The target is the DNA-processing protein DprA from Lactobacillaceae.

Target sequence: MTLKEYLLRIHLCSGIGLVSENKIFEFIKINHQIPSDYDLMLLLNLNFQKTRNLYQLIYSDKITRLIEQNLCQFDYITILDETYPEKLREIYQPPLVLFYKGDLNLLNYPILGVVGARKHSQYANEVLNQLLPTVIQKPIVTISGLAHGVDSLCHRITIGNHGKTIGVIGTGLDICYPHENQQLQQEMMKNHLVISEFKATSSPRAFHFPLRNRIIAGLCDSILVVEARKKSGSLITANLALQENRNVLVVPGKINSELSVGCNLLFKDGAKPIFDSQDILEEFRMT

Starting minibinder sequence: MKEELKEIFKGLSEDNFYDKFVKFIRLIFKKNGLPVPDDGHELLKPVKNLSKALIKFDELYEELR

The two are predicted to dock like this:
């Protein structure tokens, strides 16, 4: 069994969370070998019976069938692969396994994240149609979460202007959430890239989406925020990007608009105001 | 703390995630004797590792569901 296959097996085991997964990876980095059952007991602070149950699960036919189910339709990379993005390697608790469909080479380009309100105004639509076409004439790939609203605008405008885009989702790749994005997700799987930390058949869960957002923040070089209410999840994504030392760019909005209060707050944290496409291109040194 | 967390996790959805996560951070700050601003943006500012906080929130949700 290869170290890459072992990481996939660990990732598919119920009861192993991201923190435990990363502890096992730290062992593999140091020792260049698969941990024994004794190593797992110490790493994860398990009693004898829990260690035995985990060891049996890792090597079980159940996990083999899950691997076959995912690999029937989708590919994967692990943090051990040379193709795994260096920027993502460096975040806190990086995803050890990513499932994908589409062109993995898109991860090698400069990446602009685009996030914002799920219930956006016509202003968001107008602004993104004004800004994105010029930006994507450069070798810049957009990334977003395939959610309603600004995420969908990002992907559709990028595609409609012959650019390339990456979707990061909080479900298995075989599930489209929201349902309204089914055709968009299929198009992106064919001609672009969709990635997920979650195995096939994983249903949408409320907490999957903030976890997914750390991957968006970790992959982008810059993130553009368009319309965010004060209590928006996109502000969490922007703050994750700030903490990973990514450039945070904000389309200014009216101070009396609820769709602008949240994103305008980011200016107090040092976010760059965007007035035109050249303001974005400066962050990529492509002016 | 366990009972307070169960209340926070009750009815967790994508639409209320920010509010529930802010309540979680408030609970942690109160238990550690830290200042607790009323504004969620100001509360999240001093969180040195937001990704760690999100991952911990998820782990506790899975543990207590």
């Amino acid at each position: 069994m290869t170290l890459k296959e072992y990481l996939l097996r660990i990732h598919l085991c119920s009861g192993i969370g991201l923190v435990s997964e990363n502890k096992i990876f730290e062992f593999i980095k140091i020792n260049h070998q698969i941990p024994s059952d004794y190593d797992l007991m110490l790493l994860l602070n398990l009693n004898f019976q829990k260690t035995r149950n985990l060891y049996q699960l890792i090597y079980s036919d159940k996990i083999t069938r899950l691997i076959e189910q995912n690999l029937c339709q989708f590919d994967y990379i692990t943090i051990l692969d040379e193709t795994y993005p260096e920027k993502l390697r460096e975040i806190y608790q990086p995803p050890l396994v990513l499932f994908y469909k589409g062109d993995l080479n898109l991860l090698n380009y400069p990446i602009l994240g685009v996030v914002g309100a799920r219930k956006h105004s016509q202003y968001a639509n107008e602004v993104l149609n004004q800004l994105l076409p010029t930006v994507i004439q450069k070798p810049i790939v957009t990334i977003s979460g395939l959610a309603h609203g600004v995420d969908s605008l990002c992907h559709r405008i990028t595609i409609g202007n012959h650019g390339k885009t990456i979707g990061v989702i909080g479900t298995g790749l075989d599930i489209c959430y929201p349902h309204e994005n089914q055709q968009l997700q299929q198009e992106m799987m064919k001609n672009h890239l969709v990635i997920s930390e979650f195995k096939a058949t994983s249903s949408p869960r409320a907490f999957h989406f903030p976890l997914r957002n750390r991957i968006i923040a970790g992959l982008c070089d810059s993130i553009l925020v368009v319309e965010a209410r004060k209590k928006s999840g996109s502000l969490i994504t922007a703050n994750l990007a700030l903490q990973e030392n990514r450039n945070v760019l904000v389309v200014p909005g009216k101070i009396n608009s609820e769709l602008s209060v949240g994103c305008n707050l980011l200016f107090k944290d040092g976010a760059k105001p965007i007035f035109d496409s050249q303001d974005i291109l400066e962050e990529f040194r492509m002016t | 703390m366990k009972e307070e967390l169960k209340e926070i996790f009750k009815g967790l959805s994508e639409d209320n995630f920010y509010d529930k996560f802010v309540k979680f951070i408030r609970l942690i700050f109160k238990k550690n004797g830290l200042p607790v601003p009323d504004d969620g943006h100001e509360l999240l500012k001093p969180v040195k590792n937001l990704s760690k906080a999100l991952i911990k929130f998820d782990e506790l949700y899975e543990e207590l569901r």

All structures here are models of the target–binder complex, and all binding outcomes are predictions drawn from them rather than measurements.

Is the F21→W variant a weaker or stronger partner for the target? Much weaker, the prediction says. F21 sits in the binder's second helix and only grazes the target's I236. With tryptophan there, the model cannot place the binder with confidence. The larger ring may crowd the binder's own packing or its approach to the target, though there are no dependable new contacts to confirm this. The starting design remains the reference, the best design so far, on which each step builds.

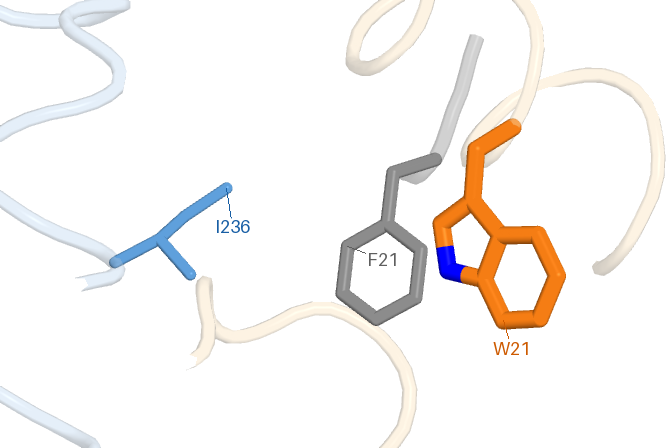
F21→W laid onto the reference complex near the target's I236, with the old side chain gray, the new one orange and target residues blue. Each close-up shows one of several predicted models, with close polar atoms joined by dashes; only those that persist from model to model count as bonds in the text.

How does L50→F look for binding? Poor; predicted binding deteriorates. In the binder's third helix, L50 rests against the target's N239 and L240, while its backbone hydrogen-bonds to the target's Q243. The phenylalanine variant has no reliable modelled position. Both side chains are hydrophobic, so the likely difficulty is shape, with a flat, rigid ring fitting badly where a branched leucine sits. L50 stays.

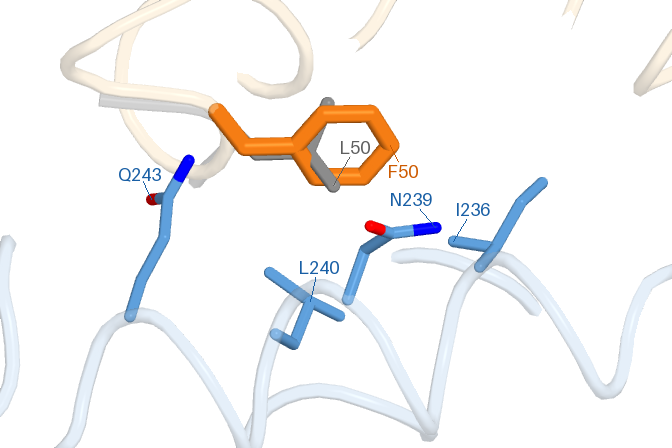
L50→F beside the target's I236, N239, L240 and Q243.

Is E14→M likely to be harmful to binding? Yes, it is predicted to be very harmful. E14, in the loop before the binder's second helix, forms a salt bridge with the target's R118 and lies against both that arginine and F209. Methionine has similar reach but no charge, and the model no longer settles on a bound arrangement. This suggests that the site needs the carboxylate, so nonpolar contact alone is not enough. The glutamate is kept.

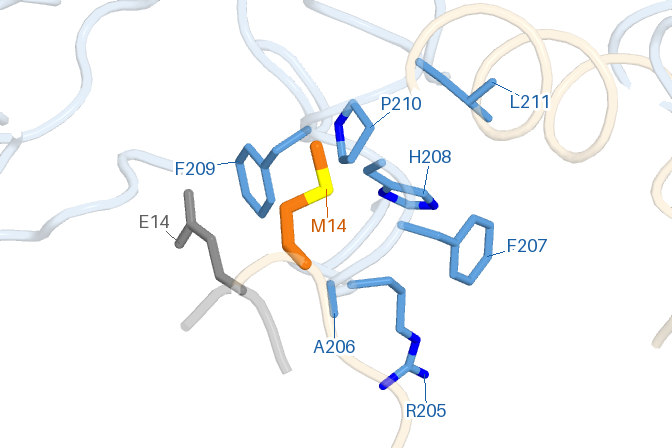
E14→M superimposed on the reference complex, with target residues R205 through L211.

How do L12→Y and D19→G together change affinity for the target? They are predicted to lower it sharply. The binder's loop residue L12 contacts the target's A206, and D19, in the second helix, pairs with the target's K231. The variant cannot be confidently positioned. Tyrosine may be too bulky for the first site, while glycine removes a charge and tends to loosen a helix. Either substitution could be responsible, and neither is carried forward.

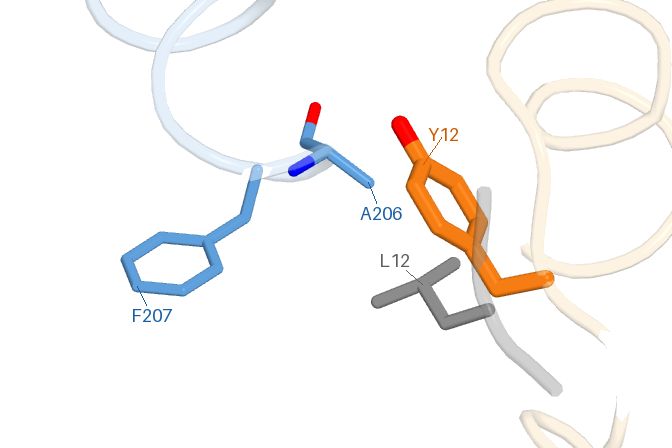
L12→Y superimposed on the reference complex, near the target's A206 and F207.

Does K48→P make the binder–target association less stable? No, the modelled association becomes more stable. Position 48 lies in the loop leading into the binder's third helix, and lysine and proline alike only brush the target's Q243. The contacts change elsewhere: the binder's E14 gains the target's A206, and its L44 gains the target's I236. Meanwhile, the binder's D39 loses its salt bridge to the target's K230, and its H41 loses a hydrogen bond to the target's D269. Proline restricts the backbone, so it may hold the loop in a shape that seats better overall. This variant becomes the reference.

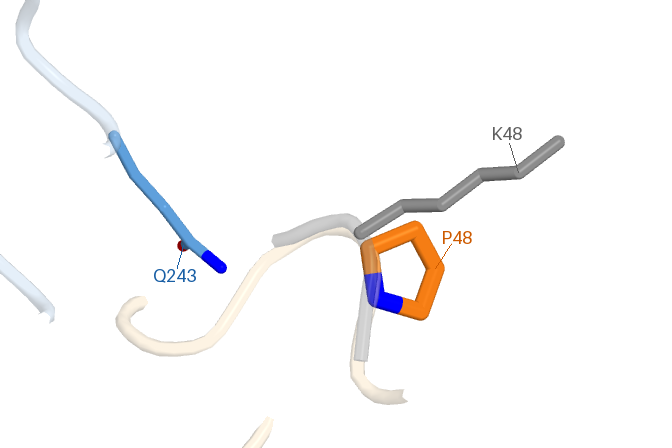
K48→P next to the target's Q243.

Is the D58→A variant a stronger or weaker binder than the reference? Stronger, by prediction. From the binder's third helix, D58 presses against the target's F207 and L211, and alanine keeps both contacts. Burying a carboxylate against nonpolar side chains costs it favorable interactions with water, and alanine plausibly removes that penalty while also suiting a helix. A58 joins P48 in the reference.

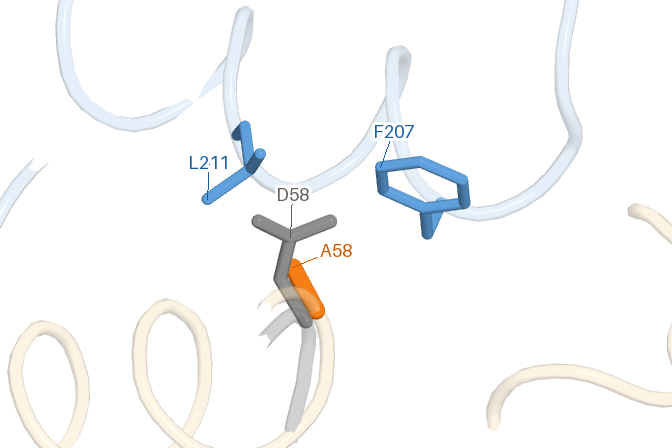
D58→A facing the target's F207 and L211.

Is the V47→I variant a weaker or stronger partner for the target? Apparently neither, in the model. This binder loop residue hydrogen-bonds to the target's Q243 through its backbone, and isoleucine does the same. Since the bond does not use the side chain, an extra methyl group probably has little to offer. The reference keeps valine.

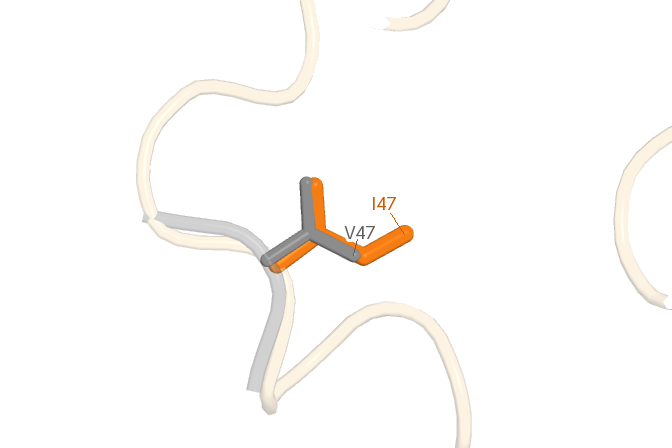
V47→I, with no target residue close enough to be drawn.

How does A58→G look for binding? Unremarkable, with predicted binding about unchanged. Alanine in the binder's third helix meets the target's F207 and L211, whereas glycine retains only a faint touch on F207. That so little is lost suggests the earlier gain came mainly from removing aspartate, with alanine's methyl group contributing less. A58 stays.

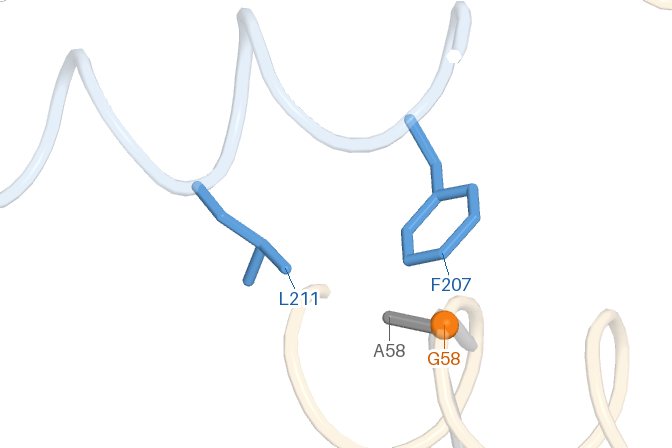
A58→G opposite the target's F207 and L211.

Are Y18→M and R65→Q together likely to be harmful to binding? No, the pair is predicted to be beneficial. In the binder's second helix, methionine takes over tyrosine's contacts with the target's K231 and I236, and its flexible chain may fit them more comfortably. At the binder's C-terminus, R65 sits near the target's R205, positive charge beside positive charge. Glutamine removes that likely repulsion and makes no lasting target contact. The credit cannot be divided between the substitutions, and both enter the reference.

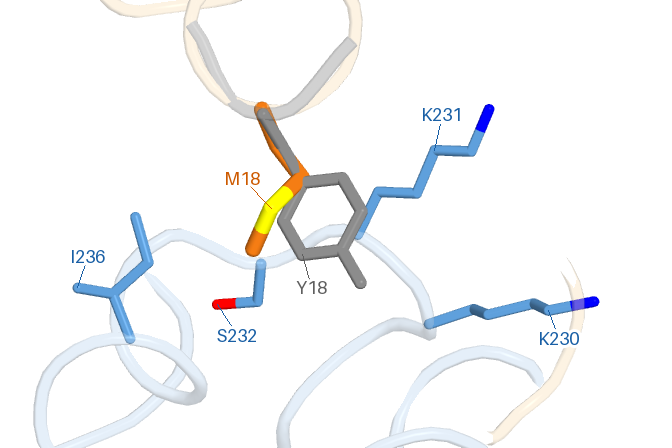
Y18→M among the target's K230, K231, S232 and I236.

How do G40→Q and E62→Y change affinity for the target? They lower it, according to the prediction. In a binder loop, G40 just skims the target's K230, and glutamine adds a hydrogen bond to that residue's backbone. In the third helix, E62 by now has a salt bridge with the target's R205 as well as contact with F207; tyrosine keeps only the latter. The binder's H41 regains its bond to the target's D269, but its L44 loses the target's I236 and N239, and its A58 loses the target's L211. The new hydrogen bonds seem not to repay these losses, though neither substitution can be singled out. Both are dropped.

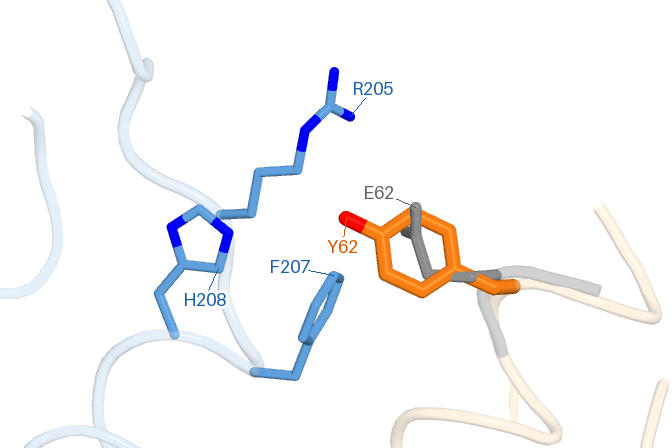
E62→Y near the target's R205, F207 and H208.

Do S13→D and S51→P make the binder–target association less stable? Yes, it is computed to be less stable. At the binder's loop position 13, serine and aspartate each make only glancing contact with the target's A206. Near the start of the third helix, P51 keeps serine's contact with the target's Y92 and adds L240, but the binder's L54 loses the target's P210. Proline may shift the helix, or the new negative charge may sit badly beside the binder's acidic E14 and D15. The contacts do not settle the cause, and both serines stay.

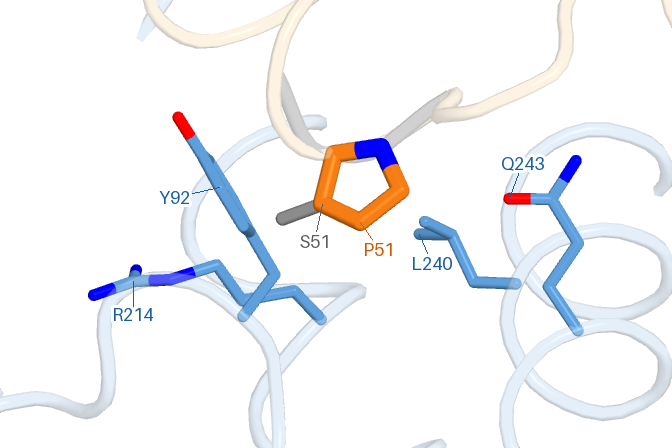
S51→P with the target's Y92, R214, L240 and Q243.

Is the E62→Q variant a stronger or weaker binder than the reference? Neither; it is predicted to be about on par. Glutamine at this third-helix position still lies against the target's F207 but gives up the salt bridge to R205, and the binder's F17 also loses touch with F207. The salt bridge therefore looks dispensable, so its loss alone is unlikely to explain the setback with G40→Q and E62→Y. E62 is retained.

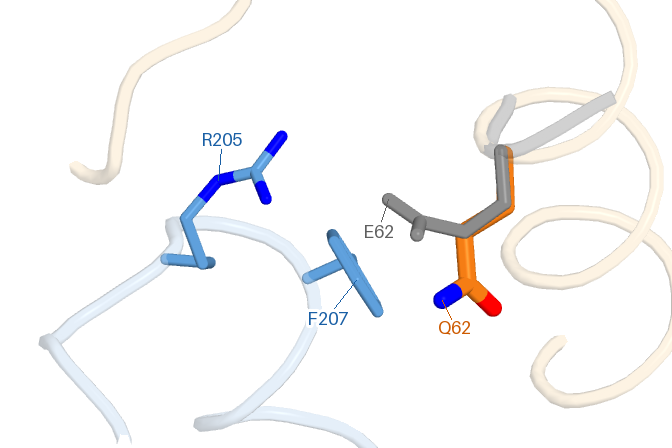
E62→Q beside the target's R205 and F207.

Is the variant with L50→M and E59→D a weaker or stronger partner for the target? Far weaker, it appears from the model. Both positions are in the binder's third helix. M50 preserves leucine's contacts with the target's N239 and L240 and the backbone bond to Q243. Where E59 only grazes the target's L18 and V19, the shorter D59 hydrogen-bonds to their backbone and contacts the target's G17. However, the binder's L44 again loses the target's I236 and N239. The binder may be shifting to make the new bonds at the expense of its fit elsewhere, or methionine may fill leucine's space poorly. Neither substitution is tested alone, and neither is kept.

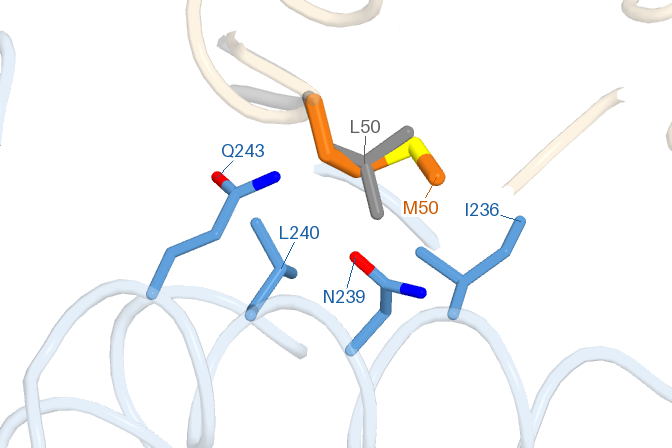
L50→M against the target's I236, N239, L240 and Q243.

How does L34→E look for binding? Neutral, with little change expected. The position lies in a loop after the binder's second helix, and neither leucine nor glutamate keeps any contact with the target. Being away from the interface probably explains why such a large chemical change is tolerated. The reference is unchanged.

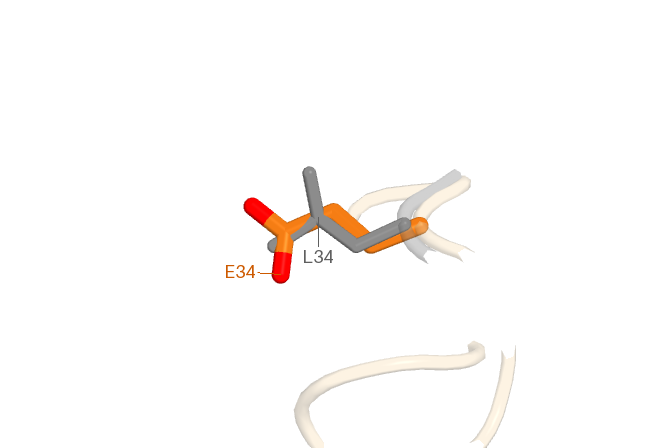
L34→E, with no target residue near enough to show.

Is L12→G likely to be harmful to binding? Yes, severely so in the prediction. Glycine gives up this binder loop's leucine contact with the target's A206. The binder's nearby E14 loses its hydrogen bond and packing with the target's Y177, and its L44 loses the target's I236, although its H41 again bonds to the target's D269. Leucine probably braces the loop that presents E14. The earlier variant with tyrosine here also fares badly, though it carries D19→G too. L12 stays.

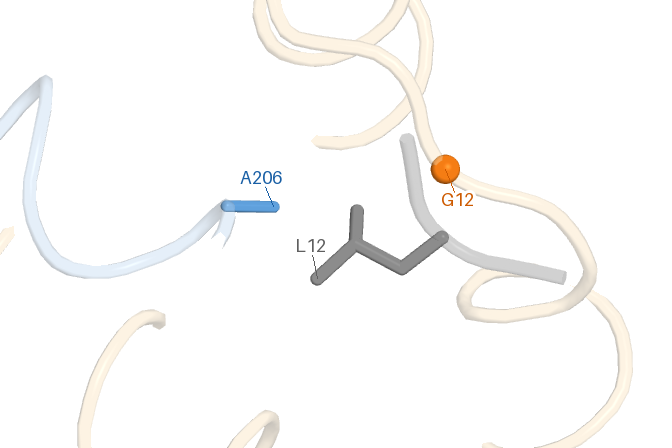
L12→G near the target's A206.

The best design overall carries Y18→M, K48→P, D58→A and R65→Q. It is predicted to bind far better than the starting design, and its interface is modelled with confidence.

Final minibinder sequence: MKEELKEIFKGLSEDNFMDKFVKFIRLIFKKNGLPVPDDGHELLKPVPNLSKALIKFAELYEELQ

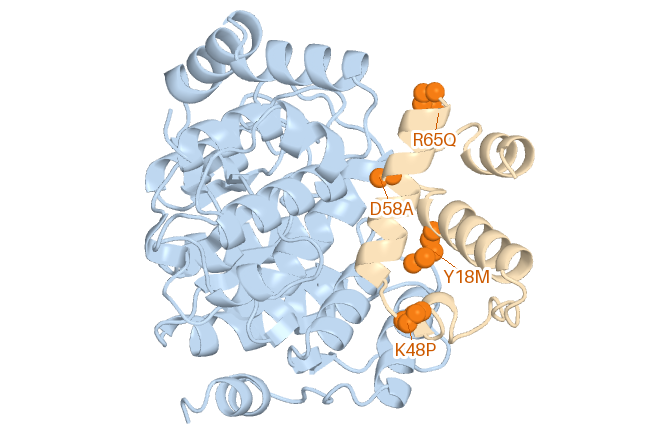
The whole final complex, with the target pale blue, the binder pale orange and the side chains that differ from the start as orange spheres.

What does this target want from a binder? The predictions favor leucine at binder position 12 against the target's A206, and glutamate at 14 to meet the target's R118 and Y177. They favor leucine at 50 against the target's N239 and L240, proline in the loop at 48, and a small, uncharged residue at 58 facing the target's F207 and L211. Methionine at 18 and glutamine at 65 are favored as a pair.

The final model also sets the binder's F17, M18 and L44 around the target's I236, and its N49, S51, K52 and I55 around the target's Y92. The binder's D15, D19 and K45 pair with the target's R118, K231 and D269, respectively. These contacts are not tested one by one. Binder positions 34, 47 and 62 tolerate glutamate, isoleucine and glutamine, respectively.

The predictions argue against larger rings at binder positions 21 and 50, glycine at 12, loss of the charge at 14 and aspartate at 58. They also discourage trading packing for extra hydrogen bonds, since the variants that gain such bonds while pulling the binder's L44 away from the target's I236 are all predicted to bind less well.